The starting design is a 63-residue minibinder whose two helices lie along the C-terminal helical stretch of its target, a CBS domain-containing protein from Alphaproteobacteria. The loop joining the helices sits beside a cluster of target arginines.

Target sequence: MTIAAILQERDHEIVHCTPGTSVGDAARLLAERRIGALPVMAAPDGGTSGAVQGIFSERDLLYCLAHEGVAVLDRPVAEVMTSPVISVRRDTAVLDALALMTEQRVRHLPVLEGDGGDGVLVGFLSIGDLVKYRLEKMEREAEAMREYIRSA

Starting binder: SRRERMRRFAREIQRNIAIAQKIIDILLEGDPGDEEFVELLRRLEAIYEKLEELIKEIKEIMR

This is the structural model for those sequences.
Amino acid sequence: MTIAAILQERDHEIVHCTPGTSVGDAARLLAERRIGALPVMAAPDGGTSGAVQGIFSERDLLYCLAHEGVAVLDRPVAEVMTSPVISVRRDTAVLDALALMTEQRVRHLPVLEGDGGDGVLVGFLSIGDLVKYRLEKMEREAEAMREYIRSA
Amino acid sequence: SRRERMRRFAREIQRNIAIAQKIIDILLEGDPGDEEFVELLRRLEAIYEKLEELIKEIKEIMR
């Protein structure tokens, strides 16, 4: 089972921000879209490839506020985001992605296609996306078995 | 009987799914620290392995 299977079931827009986005604006975007993290990407004209430069998360926000106070809200996310980025490909096995999250202590993984780390962003997955997909599959199998047992 | 064994396994599957759901809720809503995060993932993986075994056993009985 690979990341590609999850992406097929979750065909939706990838919300992102740019390195110059303020921490305050990024925080509003996270809250508005009800998401836990943003990939930080160069502007279309501002980068060589539009590669993912970092990840800004709710945890990064809390860390920054705890250490610098509200003044951090005016700083660009590029100064506080998590970098370098750890990423996966569509053909990465789900179990390998979970192992990578565990080993590297990351909770979100960009999915890139193309050459090395400069590939095109084709997905952005949370730990919840991976673990929920596996559980939902097992729940469907269990329900099919329960129906078989009841009807027999 | 085969039916009684299948029902017992099915109940154990339901119990483990419920535990997995609680762990997922903590991972997503509880904002655990890095050490607790890793431990919860390891526990969840063990539950998935148990679920796969239980599902295989029921499928074998159904053959």
């Amino acid at each position: 089972m690979t990341i590609a299977a999850i992406l097929q079931e979750r065909d939706h827009e990838i919300v992102h921000c740019t390195p110059g986005t303020s921490v305050g604006d990024a925080a509003r975007l996270l809250a508005e879209r009800r998401i836990g993290a943003l990939p930080v990407m160069a502007a279309p004209d501002g980068g060589t490839s539009g590669a993912v430069q970092g990840i800004f998360s709710e945890r990064d926000l809390l860390y920054c506020l705890a250490h610098e106070g509200v003044a951090v809200l005016d700083r660009p996310v590029a100064e506080v985001m998590t970098s370098p980025v750890i990423s996966v490909r569509r053909d990465t096995a789900v179990l390998d992605a979970l192992a990578l999250m565990t080993e590297q202590r990351v909770r979100h993984l960009p999915v890139l296609e193309g050459d090395g780390g400069d590939g095109v962003l084709v997905g952005f997955l949370s730990i919840g996306d991976l673990v929920k997909y596996r559980l939902e599959k097992m729940e469907r199998e269990a329900e099919a078995m329960r129906e078989y047992i009841r009807s027999a | 009987s085969r039916r009684e064994r299948m029902r017992r396994f099915a109940r154990e599957i339901q119990r483990n799914i419920a535990i997995a759901q609680k762990i997922i809720d903590i991972l997503l809503e509880g904002d655990p620290g890095d050490e607790e995060f890793v431990e919860l993932l390891r526990r969840l993986e063990a539950i998935y392995e148990k679920l796969e075994e239980l599902i295989k056993e029921i499928k074998e009985i159904m053959r």

The structures and binding effects described here, however plausible, are computed rather than measured. Each mutant is compared with the template, meaning the best design so far, and all substitutions are in the binder.

G33Y is predicted to leave binding about the same. The loop glycine only grazes target R107, whereas tyrosine rests against target R59 and R105. The loop region gains polar contacts too, but binder R3 loses its hydrogen bonds at the far end, possibly offsetting them. Glycine stays.

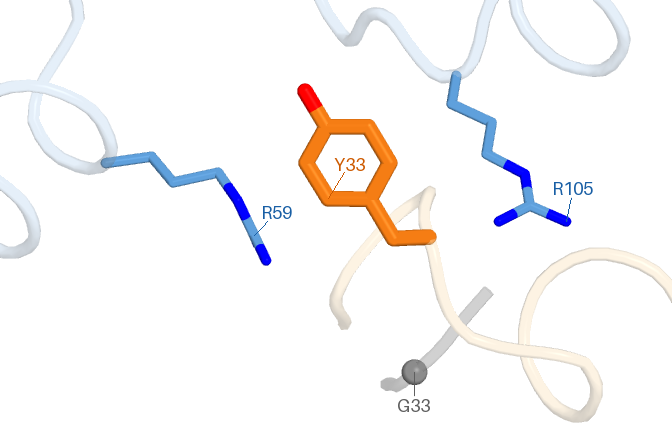
G33Y beside target R59 and R105, with the old residue in gray, the new one in orange and target residues in blue. In every panel, a dashed line is a polar contact in that particular model; a bond that most other predictions lack is treated as absent in the text.

I24P is predicted to weaken binding. The isoleucine packs against target V131 and L135, and the mutant cannot be placed reliably. Proline lacks the backbone NH that a helix needs, so it probably distorts the first helix.

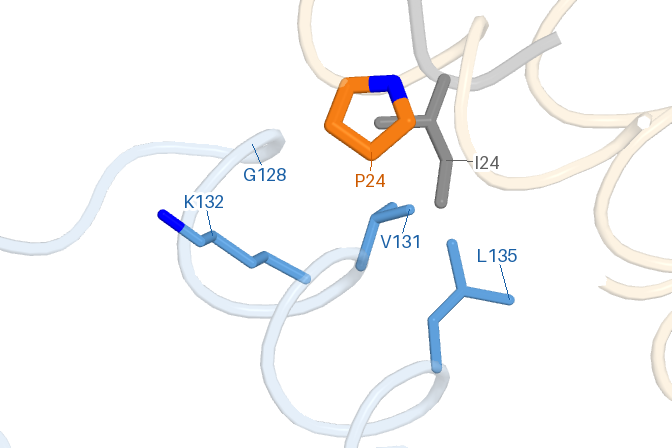
I24P with target G128, V131, K132 and L135.

I24S is also expected to reduce affinity. Serine hardly reaches target V131 and L135, and binder I17 and A20 lose their packing against that leucine. Both results suggest that position 24 needs a hydrophobic residue comfortable in a helix, and isoleucine is kept.

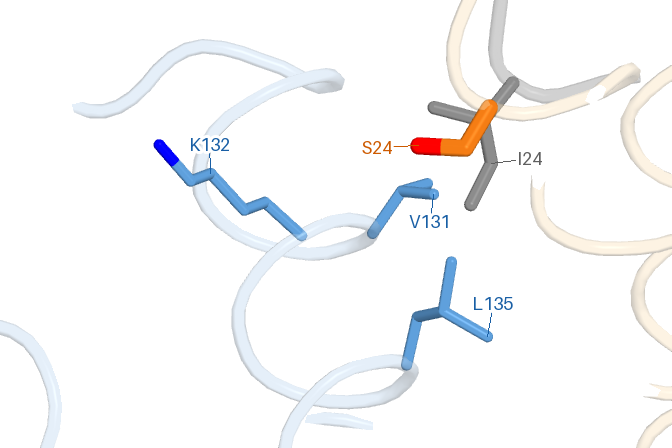
I24S with target V131, K132 and L135.

R3Y/L41Y/Y48M/I55R is far less likely to bind, by the model, and is dropped. In the template, L41 meets target T102 and I127, while Y48 and I55 flank target M138. Added bulk or charge could upset this packing, but without a dependable pose the cause remains open.

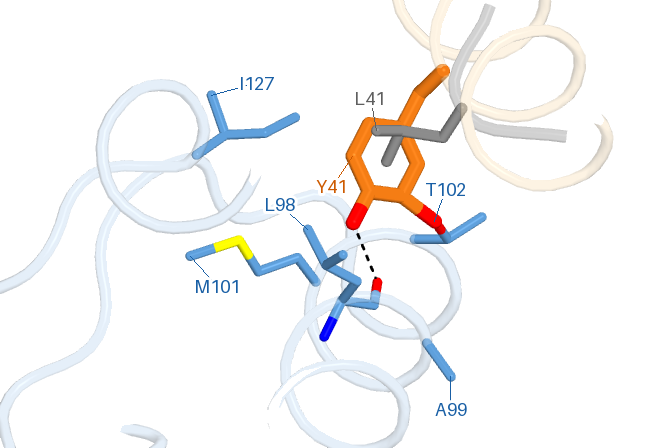
L41Y among target L98, A99, M101, T102 and I127.

R3Y alone leaves predicted affinity essentially unchanged and is not adopted. Arginine's hydrogen bonds to the backbone of target I149 and A152 give way to tyrosine packing against the latter. Those bonds appear dispensable, which points to the other substitutions in the previous mutant.

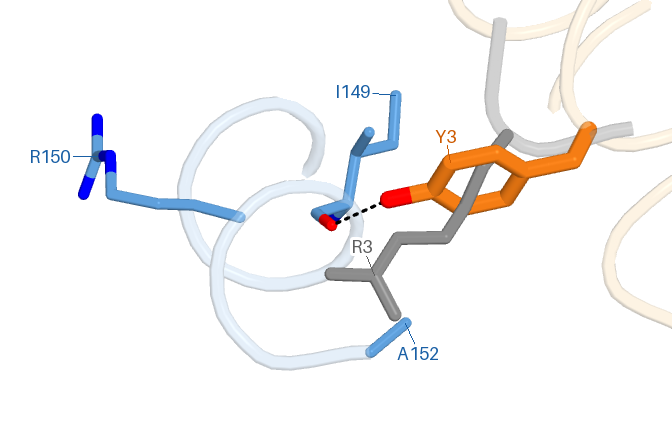
R3Y near target I149, R150 and A152.

I17V/Q21S/F37L/Y48M is predicted to destabilize the complex, so the template stands. Binder I17, Q21 and Y48 all lean on target L135, and F37 lies against target R107 and I127. Shrinking all four may leave the interface underpacked, though the mutant's pose is too uncertain to tell.

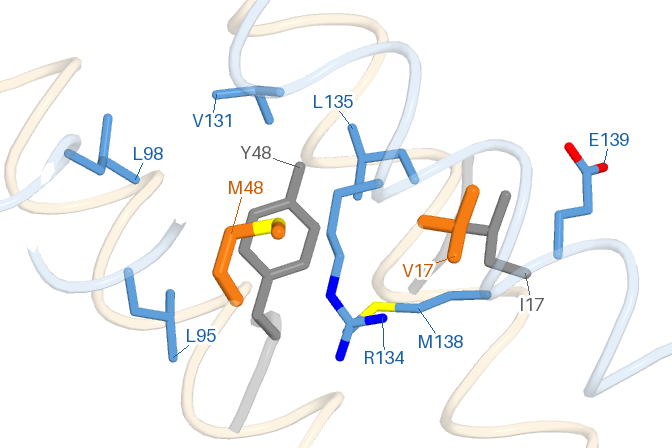
Y48M and I17V with target V131, R134, L135, M138 and E139.

Q14E/I55F is predicted to strengthen binding greatly and becomes the template. Glutamine merely rests against target R146, while glutamate forms a salt bridge with it. Phenylalanine keeps isoleucine's contacts with target M138, E141 and M145 and also reaches A142, whose small side chain plausibly leaves room for a ring. Either substitution, or both, could account for the gain.

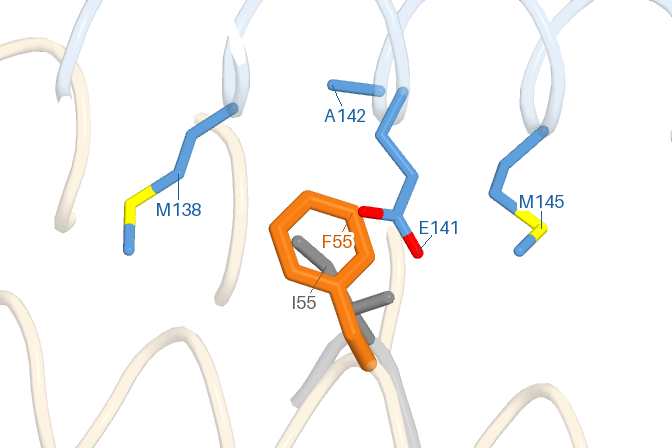
I55F against target M138, E141, A142 and M145.

R3Y/A10F/G33Y/Y48W is expected to reduce affinity sharply and is discarded. Binder F10 reaches target A142, M145, R146 and I149, and W48 adds target L98 while giving up tyrosine's hydrogen bond. However, binder I17 loses target L135, and binder D34 loses its salt bridge to target R59. So many large rings may shift the binder out of its fit.

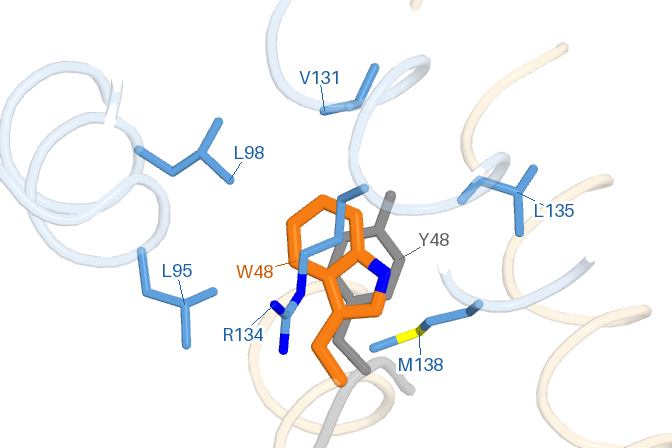
Y48W among target L95, L98, V131, R134, L135 and M138.

Y48F is predicted to stabilize the complex and is carried forward. The ring still packs against target R134, L135 and M138, but the hydrogen bond to the backbone of target V131 is gone. Burying a hydroxyl costs it its water, and in this greasy site the bond may not repay that cost.

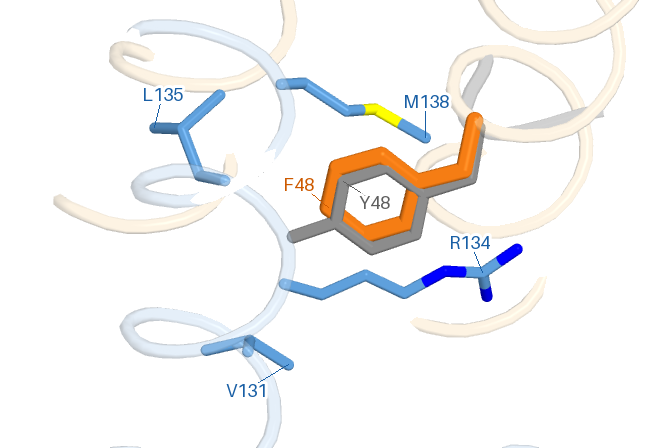
Y48F with target V131, R134, L135 and M138.

R3K/A10M/E45I/L51I is more likely to bind, by the model, and becomes the template. Where alanine just brushes target I149, M10 spans target A142, M145, R146 and I149. I45 replaces a glutamate that has no consistent partner in the template and meets target L98. K3 retains a hydrogen bond to the backbone of target A152, and I51 stays on target M138. The added hydrophobic packing is a reasonable explanation, although no substitution is tested alone.

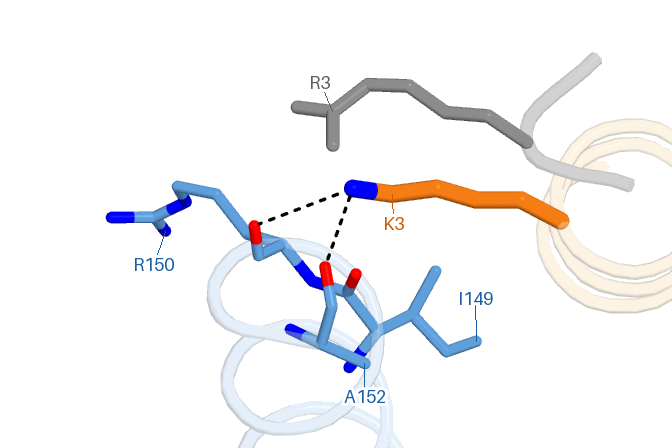
R3K near target I149, R150 and A152.

I17V/L28A/F37S/F55N is predicted to weaken binding severely and is not kept. V17 preserves the contacts with target L135 and E139, but A28 scarcely reaches target K132. S37 trades aromatic packing against target R105, R107 and I127 for a hydrogen bond to R107, and N55 lets go of target M138, A142 and M145. Losing nonpolar surface at several sites is the likely cause.

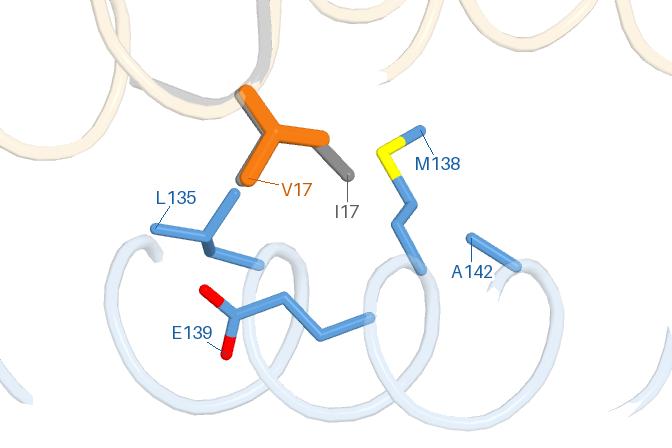
I17V with target L135, M138, E139 and A142.

R7K/I13Q/D34A/L44F is predicted to destabilize the complex markedly, leaving the template as it is. Alanine cannot form D34's salt bridges to target R59 and R107. F44 adds target L98, but binder F48 loses that same leucine, and binder I17 slips off target L135 and E139. Lost charge pairing and competition between the rings may both contribute.

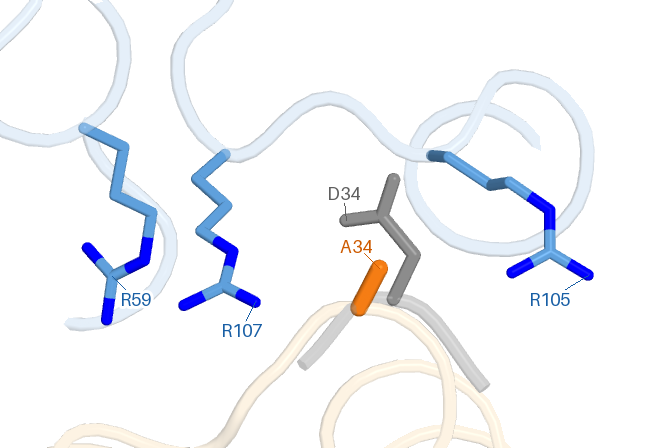
D34A beside target R59, R105 and R107.

With E14Q/R43Q/F48M/F55I, the model makes binding less likely, and the mutant is set aside. Reverting positions 14 and 55 removes the salt bridge to target R146 and the packing against target M138 and A142, consistent with that pair's earlier benefit. M48 gains target V131 but loses L98 and L135. Position 43 has no lasting contact with either side chain.

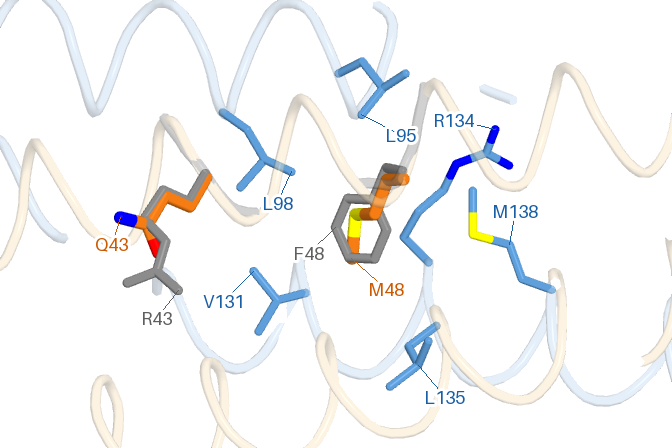
F48M and R43Q, with target L95, L98, V131, R134, L135 and M138.

M6I/D34W is expected to reduce affinity and is left behind. Position 6 touches target I149 either way, whereas W34 exchanges the salt bridges to target R59 and R107 for packing against R105. As with the mutant carrying D34A, this suggests that the arginine cluster prefers a negative charge.

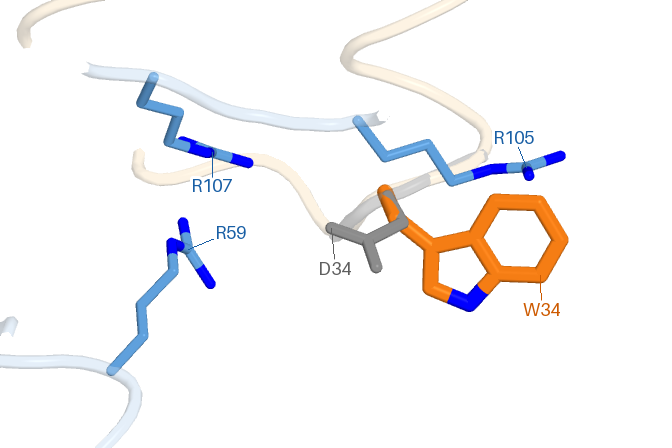
D34W beside target R59, R105 and R107.

Q21R/L28A has no clear effect on predicted binding, so the template is retained. R21 stays against target L135 and adds a salt bridge to target E139, while A28 gives up most of leucine's contact with target G128 and K132. A gain and a loss may cancel, or both may be small.

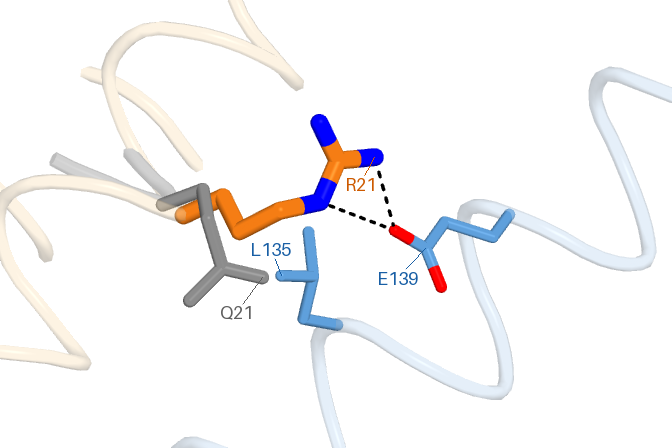
Q21R with target L135 and E139.

E14Q/L41Y/F55N/M62I is predicted to weaken binding greatly and is rejected. Y41 hydrogen-bonds to the backbone of target L98 but loses target M101, and I62 adds target M145. Meanwhile, Q14 forfeits the salt bridge to target R146, and N55 keeps only a glancing contact with target E141. These losses probably dominate, though tyrosine may also fit poorly at position 41.

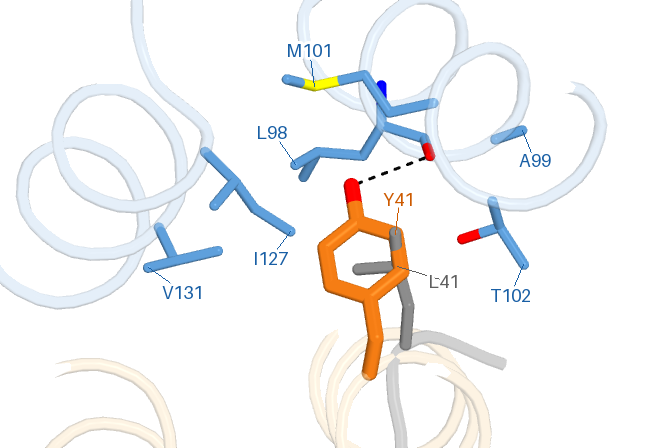
L41Y among target L98, M101, T102, I127 and V131.

The best design overall is therefore R3K/A10M/Q14E/E45I/Y48F/L51I/I55F, which has a confidently modelled interface and is predicted to bind far better than the starting binder.

Final binder: SRKERMRRFMREIERNIAIAQKIIDILLEGDPGDEEFVELLRRLIAIFEKIEELFKEIKEIMR

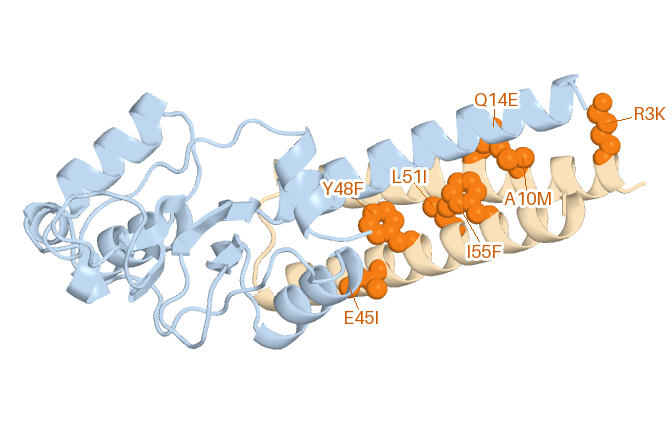
The final complex, with the target in pale blue, the binder in pale orange and the side chains that differ from the start as orange spheres.

For this target, the predictions favor a continuous hydrophobic face with matching charges at its edges. Phenylalanines at binder positions 48 and 55 flank target M138, I24 covers target V131 and L135, and F37 and L41 meet target I127. Medium-sized nonpolar side chains at 10 and 45 extend that face toward target I149 and L98. Acidic residues suit position 14, opposite target R146, and position 34, opposite target R59 and R107. Of these preferences, only those at 24 and 48 rest on single substitutions.

Binder positions 3 and 33 look more tolerant, since each accepts tyrosine. The predictions argue against proline or serine at 24, a buried hydroxyl at 48, small polar residues in place of the rings at 37 and 55, removing either acid, and adding several bulky aromatics at once.